# Tuning a nanobody against a Rhizobacter aldehyde-activating protein

The starting design is a 123-residue nanobody modelled against an aldehyde-activating protein from an unclassified Rhizobacter, possibly just one domain of it.

Target sequence: MHQGSCHCGAVRLTLPSTPEVATDCNCSLCRRIGGPWVYFEFGTVTIEGHPGSTEAYVQGDKTLRTIRCRHCGCVTHWEPIDVKAGARHGVHLGNFDPRLIASVRVRKFDGADTWKFLDE

Starting nanobody: QVQLQESGGGLVQAGGSLRLTCALSERSYNLLAVGWFRQPPGKEREFVASLMVFDVGGHYTDSVKGRFTISRDNAENTLYLQMNSLKTEDTAVYYCAARDLDSTSGRGGADYWGQGTQVTVSS

Here is the predicted structure of the unmutated complex.
Amino acid sequence: MHQGSCHCGAVRLTLPSTPEVATDCNCSLCRRIGGPWVYFEFGTVTIEGHPGSTEAYVQGDKTLRTIRCRHCGCVTHWEPIDVKAGARHGVHLGNFDPRLIASVRVRKFDGADTWKFLDE
Amino acid sequence: QVQLQESGGGLVQAGGSLRLTCALSERSYNLLAVGWFRQPPGKEREFVASLMVFDVGGHYTDSVKGRFTISRDNAENTLYLQMNSLKTEDTAVYYCAARDLDSTSGRGGADYWGQGTQVTVSS
């Protein structure tokens, strides 16, 4: 069971399984907040301290919101604004032990120029 | 699965403008990116513009920067490509395209494609 948190501990995440693949995106937001991201079916990641200790940011195509700890500022996850069947949410692996990131295959996506996964 | 439907293509004189529209299905929140590609006559399909899920603005291939604007209507789940100062080399079939969050295809292109709409720019 993989557990992570924001730096101050107010927002805590428990993954439902070991991720095998993560996405490292080069969009303007992601290059500022980092990554990589892993995706799970909405509701399967246990997130303590949300929404009580968090704030949201909506940008881009405005279908998702990124969530950060309002105390320490760490981005912990993103979620859909309108939850429908098959919706997922993303978890920012920077909030987990670095050994987890080292154990997953990170796919670099070039959304800005080529729409290709660069390490493939 | 995501369904994409383009409209708005046609014949336009060089220097003119055209606005392409793409209706997206309700699964759009499972997308990493949405965008436009084009296939000029006798050439391979090429990237034109995209909106990535978190990006502040659009990304554009160099030949269209400053002339084309990609945008999205939040309420209508609709993607647009505003094409200004059109040139004859912009003549192509334009495709709306999308990339799934968990795509397994690996290499370039998109996971979902529209049927395409013809844009013809006459001199």

Numbering runs sequentially along each chain, without an antibody scheme. All structures and binding outcomes here are computational estimates, and none has been measured.

All three of the binder's CDR loops meet the target. CDR1 reaches target Lys84, Arg88 and Phe109, while CDR2 sets Phe54 against target Leu29, Leu64, Thr66 and Trp78. CDR3 forms salt bridges to target Arg88 and joins the other loops and the framework around target Trp115.

Each mutant is built on and compared with the current lead, initially this design.

## 1. p.Arg107Leu

The binder's Arg107, in CDR3, has no stable contact with the target. Replacing it with leucine is predicted to be neutral. Leu107 only grazes target Lys116 and Phe117, probably burying too little surface to matter.

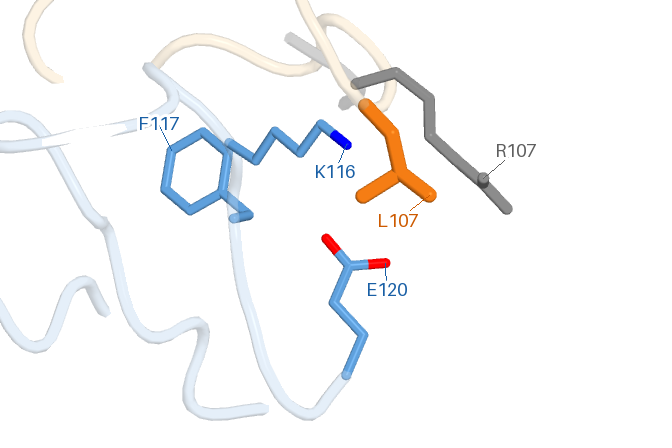
Close-up of p.Arg107Leu near target Lys116, Phe117 and Glu120, with the old side chain gray, the new one orange and target residues blue. These views use one predicted model apiece and draw its polar contacts as dashes; the description keeps to bonds found in a majority of the models.

## 2. p.His59Met

Binder His59, in CDR2, rests against target Ala112. With methionine, the modelled interaction is essentially unchanged. Met59 meets the same alanine, suggesting that this small contact does not require a ring.

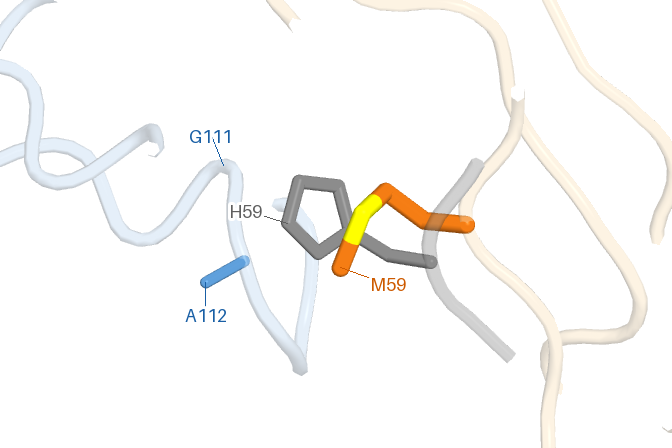
Close-up of p.His59Met with target Gly111 and Ala112.

## 3. p.Tyr29Lys + p.Gly108Tyr

Binder Tyr29, in CDR1, leans on target Lys84, and Gly108, in CDR3, skims target Trp115 and Lys116. The pair is predicted to be neutral. Lys29 finds no lasting partner and Tyr108 only brushes target Thr114 and Trp115, so both positions appear peripheral.

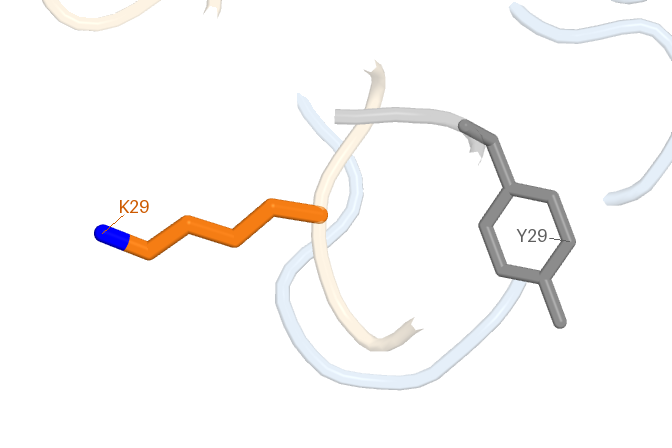
Close-up of p.Tyr29Lys, with the old binder overlaid on the new pose and no target residue near enough to draw.

## 4. p.Tyr29Phe

This change removes the hydroxyl from the binder tyrosine beside target Lys84. Predicted binding stays about level. Phe29 keeps that contact and adds target Gly86 and Ala87, so the hydroxyl seems dispensable here.

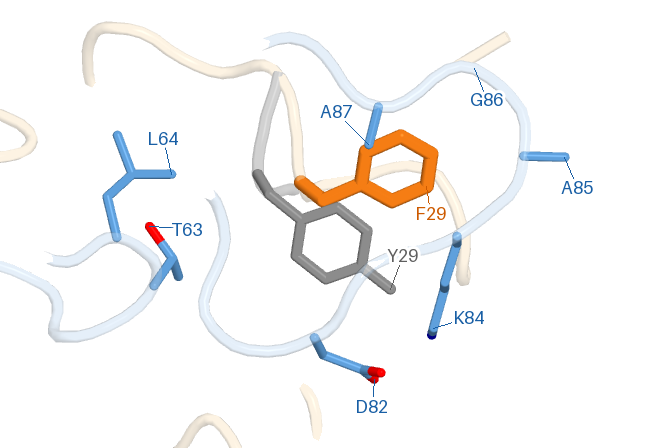
Close-up of p.Tyr29Phe with target residues including Lys84, Gly86 and Ala87.

## 5. p.Tyr29Glu + p.Asp102Asn

Binder Tyr29 contacts target Lys84, while Asp102, in CDR3, forms a salt bridge with target Arg88. Together the changes are predicted to be neutral, and the starting design remains the current lead.

Glu29 lies against target Leu64 and Pro80, and uncharged Asn102 hardly reaches target Tyr39 and Arg88. A new salt bridge from binder Arg27 to target Asp82 may offset the lost one.

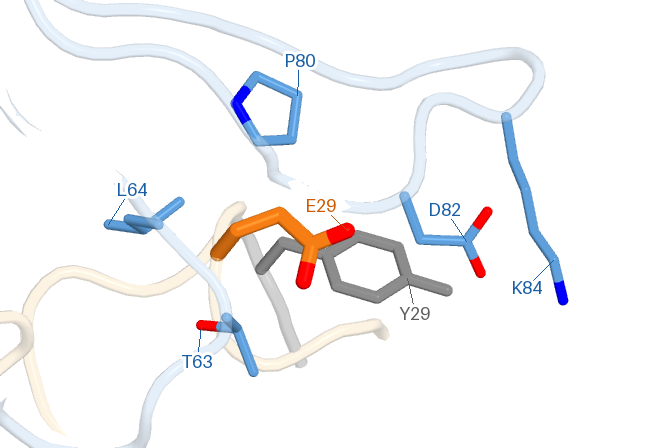
Close-up of p.Tyr29Glu with target residues including Leu64, Pro80 and Lys84.

## 6. p.Asp102Asn + p.Arg107Gly

Binder Asp102 pairs with target Arg88, whereas binder Arg107 has no regular partner. The modelled interaction gets stronger, and this mutant becomes the current lead.

Neither new residue makes a firm contact. Elsewhere, binder Ser28 gains hydrogen bonds to target Asp61 and Thr63, though two other hydrogen bonds disappear. Glycine may let CDR3 settle differently, but neither change is tested alone, so the credit belongs to the pair.

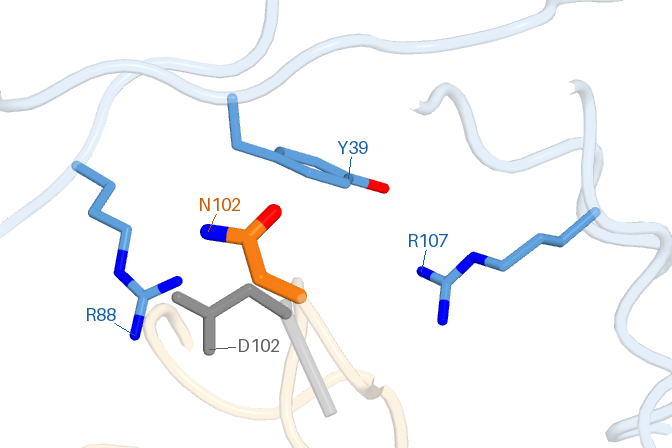
Close-up of p.Asp102Asn with target Tyr39, Arg88 and Arg107.

## 7. p.Asp55Val

Binder Asp55, in CDR2, touches target Cys27 and hydrogen-bonds to the backbone and side chain of target Ser28. Valine is predicted to be strongly deleterious. The complex cannot be placed reliably, plausibly because a branched nonpolar side chain cannot supply those bonds.

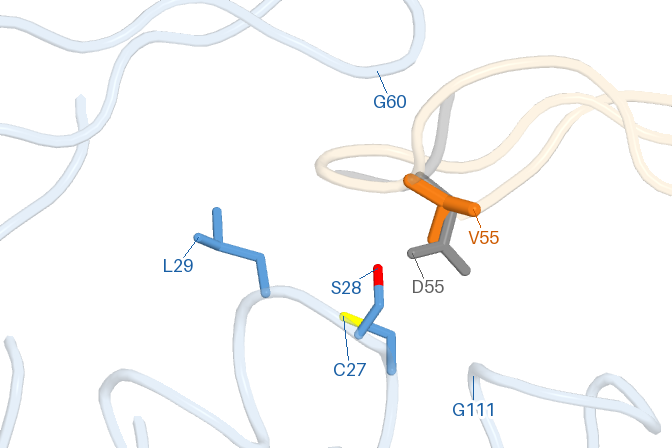
Close-up of p.Asp55Val with target residues including Cys27 and Ser28.

## 8. p.Gly35Tyr + p.Asp55Ile

Binder Gly35, in CDR1, sits just within reach of target Trp115, and Asp55 bonds to target Ser28. The modelled interaction gets much weaker, and again no trustworthy pose emerges. Isoleucine shares valine's lack of polar groups, which could suffice to explain this, so the tyrosine's effect is unknown.

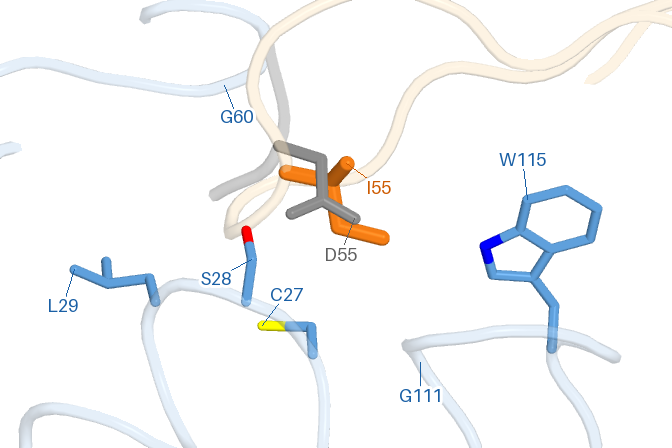
Close-up of p.Asp55Ile with target residues including Cys27, Ser28 and Trp115.

## 9. p.Ser28Asp

The binder's Ser28, in CDR1, hydrogen-bonds to target Asp61 and Thr63. Aspartate is predicted to be deleterious. It holds neither partner, and its negative charge is probably unwelcome beside target Asp61.

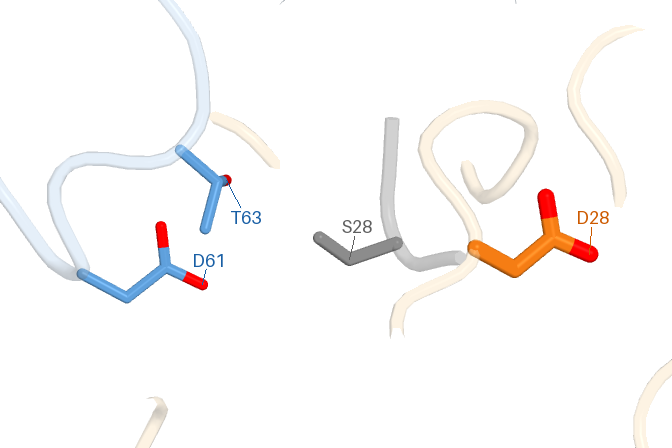
Close-up of p.Ser28Asp with target Asp61 and Thr63.

## 10. p.Phe54Leu

Binder Phe54 nestles among target Cys27, Leu29, Cys30, Leu64, Thr66 and Trp78. Leucine is predicted to be beneficial, giving a new current lead.

Leu54 retains target Leu64 and Trp78, reaches Trp37 and hydrogen-bonds through its backbone to Gln59. Neighboring binder Val53 now meets target Trp78, suggesting that the smaller hydrophobic side chain seats CDR2 better. The gain comes despite losing binder Ser28's hydrogen bonds.

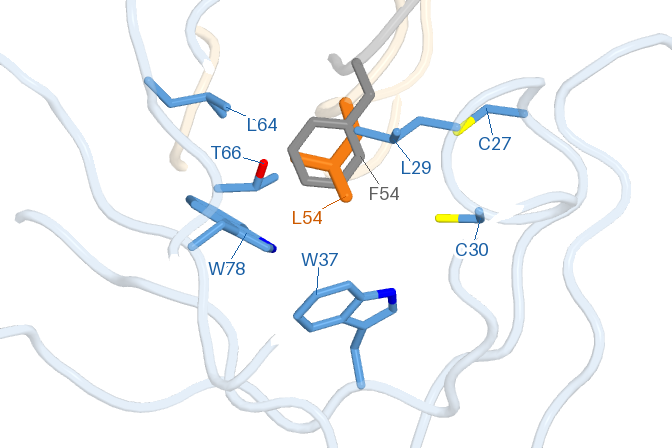
Close-up of p.Phe54Leu with target residues including Trp37, Leu64 and Trp78.

## 11. p.Leu32Phe

Binder Leu32, in CDR1, fits against target Thr23, Phe109 and Phe117. With phenylalanine, the modelled interaction weakens sharply. Phe32 trades target Phe117 for Cys25, and binder Asn30 loses a backbone hydrogen bond to target Arg88. The larger ring may be displacing the loop.

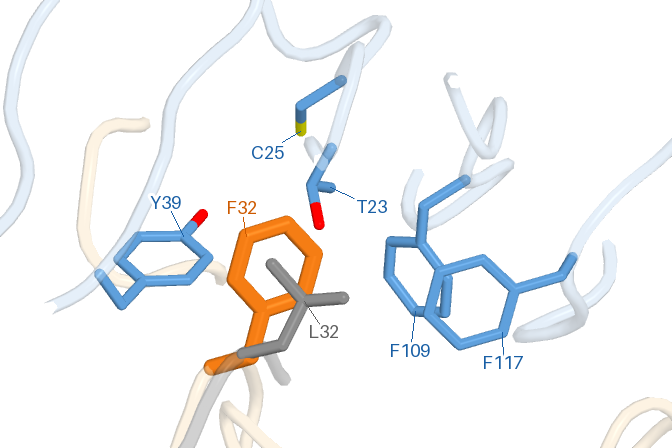
Close-up of p.Leu32Phe with target residues including Cys25, Phe109 and Phe117.

## 12. p.Ser50Leu + p.Val53Trp

In the binder's CDR2, Ser50 hydrogen-bonds to the target Gly111 backbone and touches Trp115, while Val53 contacts target Trp78. The combination is predicted to be highly deleterious.

Leu50 stays against target Trp115 but loses the hydrogen bond, and Trp53 spreads across target Tyr39, Leu64 and Trp78. Either the missing bond or the added bulk could be responsible.

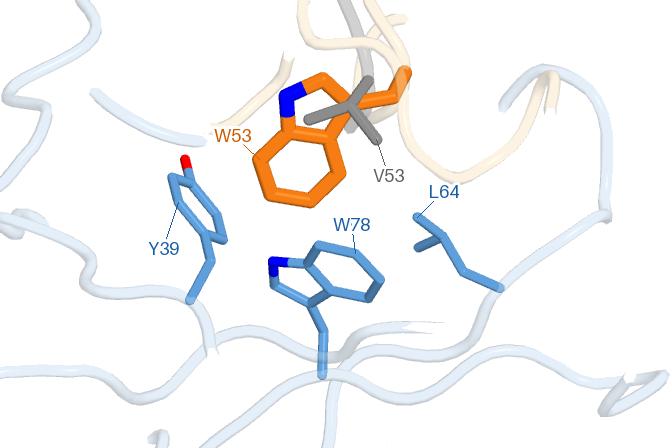
Close-up of p.Val53Trp with target Tyr39, Leu64 and Trp78.

## 13. p.Ser105Gly + p.Gly107Ser

In CDR3, binder Ser105 hydrogen-bonds through its backbone to target Arg107, and binder Gly107 skims target Trp115 and Lys116. The predicted effect is neutral. Gly105 only brushes target Arg107 and Phe117, and Ser107 has no persistent contact, suggesting a tolerant stretch of loop.

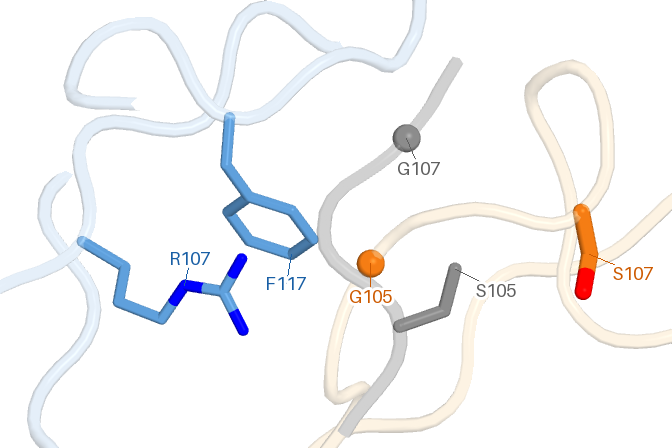
Close-up of p.Ser105Gly + p.Gly107Ser with target Arg107 and Phe117.

## 14. p.Asn30Asp + p.Leu101Phe

Binder Asn30, in CDR1, hydrogen-bonds to the backbone of target Gly86 and Arg88. Binder Leu101, in CDR3, lies against target Tyr39, Trp78 and Arg88. Changing both makes the modelled interaction far weaker.

Asp30 gains a salt bridge to target Arg88 but loses the side-chain bonds to the backbone, which may need asparagine's amide as a donor. Phe101 keeps leucine's partners but may crowd them. The two effects cannot be separated.

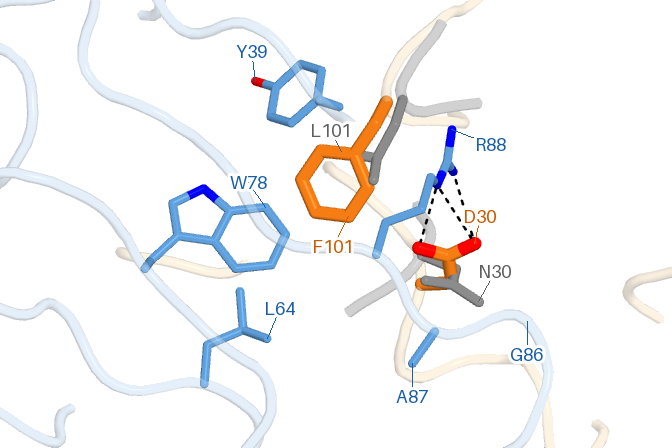
Close-up of p.Asn30Asp + p.Leu101Phe with target residues including Tyr39, Trp78, Gly86 and Arg88.

## 15. p.Ser103Thr

Binder Ser103, in CDR3, touches target Phe117 and bonds through its backbone to target Arg107. Threonine is predicted to be neutral. Both contacts survive, so the extra methyl group apparently fits without adding much.

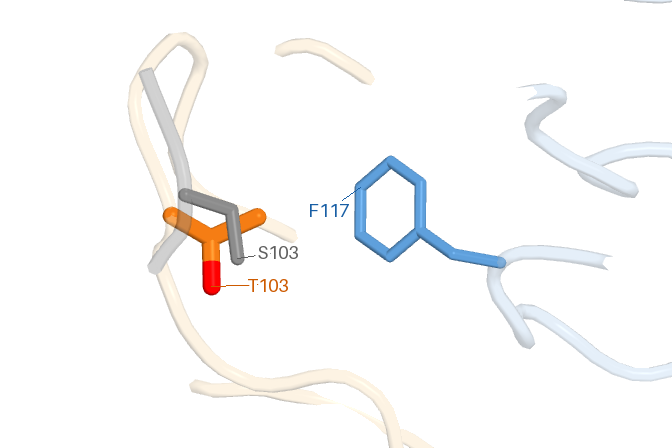
Close-up of p.Ser103Thr with target Phe117.

## 16. p.Gly35Pro

Binder Gly35 makes only glancing contact with target Trp115. Proline here is predicted to be severely deleterious. Pro35 does pack against the tryptophan, but binder Leu32 loses target Phe117 and binder Ala33 loses target Phe109. Proline's constrained backbone probably distorts this segment.

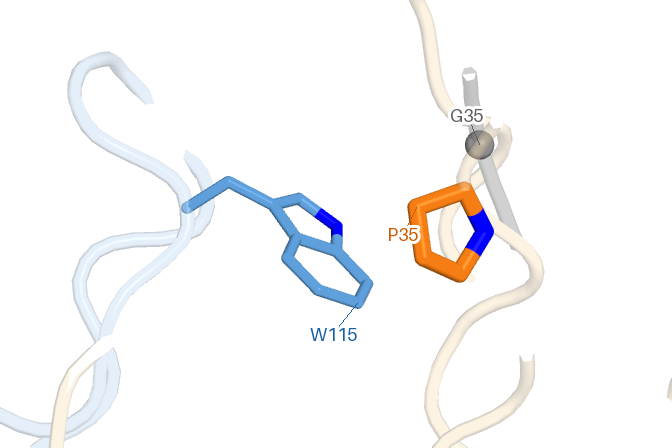
Close-up of p.Gly35Pro with target Trp115.

## 17. p.Val53Trp

Binder Val53, which rests on target Trp78, now changes alone. The modelled interaction gets much weaker. Trp53 contacts target Leu64 instead, suggesting that it is too large for valine's place. This change could account for the loss in mutant 12, leaving the effect of p.Ser50Leu unresolved.

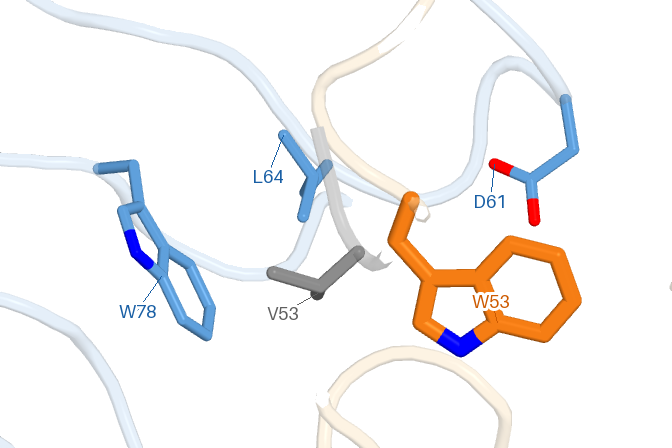
Close-up of p.Val53Trp with target Asp61, Leu64 and Trp78.

## 18. p.Val34Met

Binder Val34, in CDR1, has only marginal contact with target Trp115. Methionine is predicted to be beneficial, and this mutant becomes the current lead.

Met34 is just as marginal, so its own contacts do not explain the gain. Binder Leu54 picks up target Cys30, perhaps through repacking within the nanobody.

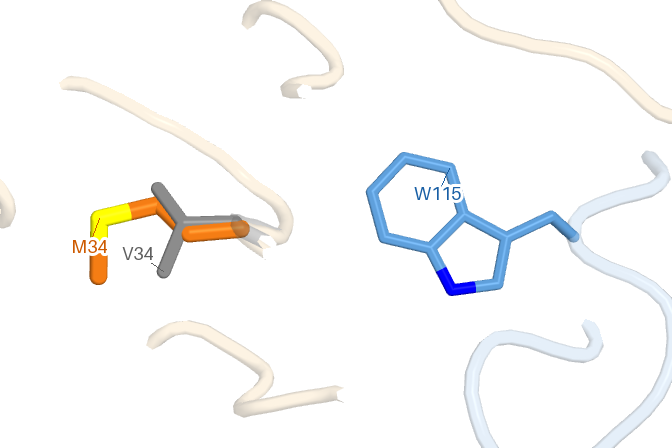
Close-up of p.Val34Met with target Trp115.

## What the predictions favor

The best design carries p.Val34Met + p.Phe54Leu + p.Asp102Asn + p.Arg107Gly. Its interface is modelled confidently, and its predicted binding is far stronger than that of the starting design.

Final nanobody: QVQLQESGGGLVQAGGSLRLTCALSERSYNLLAMGWFRQPPGKEREFVASLMVLDVGGHYTDSVKGRFTISRDNAENTLYLQMNSLKTEDTAVYYCAARDLNSTSGGGGADYWGQGTQVTVSS

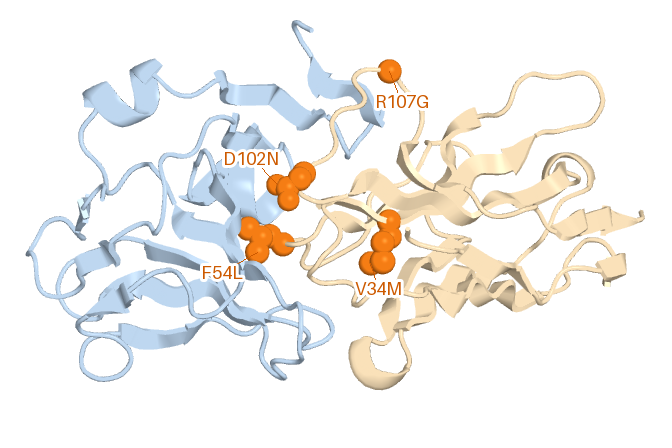
The final complex, with the target pale blue, the binder pale orange and side chains that differ from the start as orange spheres.

Two hydrophobic patches carry the modelled interface. Target Trp37, Tyr39, Leu64 and Trp78 receive binder Val53, Leu54 and Leu101. Target Phe109, Trp115 and Phe117 receive binder Leu32, Ala33, Phe37, Phe47, Met52 and Arg99. The predictions favor modest aliphatic side chains over aromatic ones at binder positions 32, 53 and 54.

Around these patches, binder Asn30 and Ser50 hydrogen-bond to the target backbone, while Asp100 and Arg72 pair with target Arg88 and Asp61, respectively. These are sensible to retain, although none is tested alone. Binder Asp55 is also favored over branched nonpolar residues, even though it has no clear contact in the final model.

Methionine is preferred at binder position 34, as is Asn102 together with Gly107, while positions 29, 59 and 103 tolerate the substitutions tried. The models argue against aspartate at binder position 28, proline at 35 and extra bulk at 32 or 53.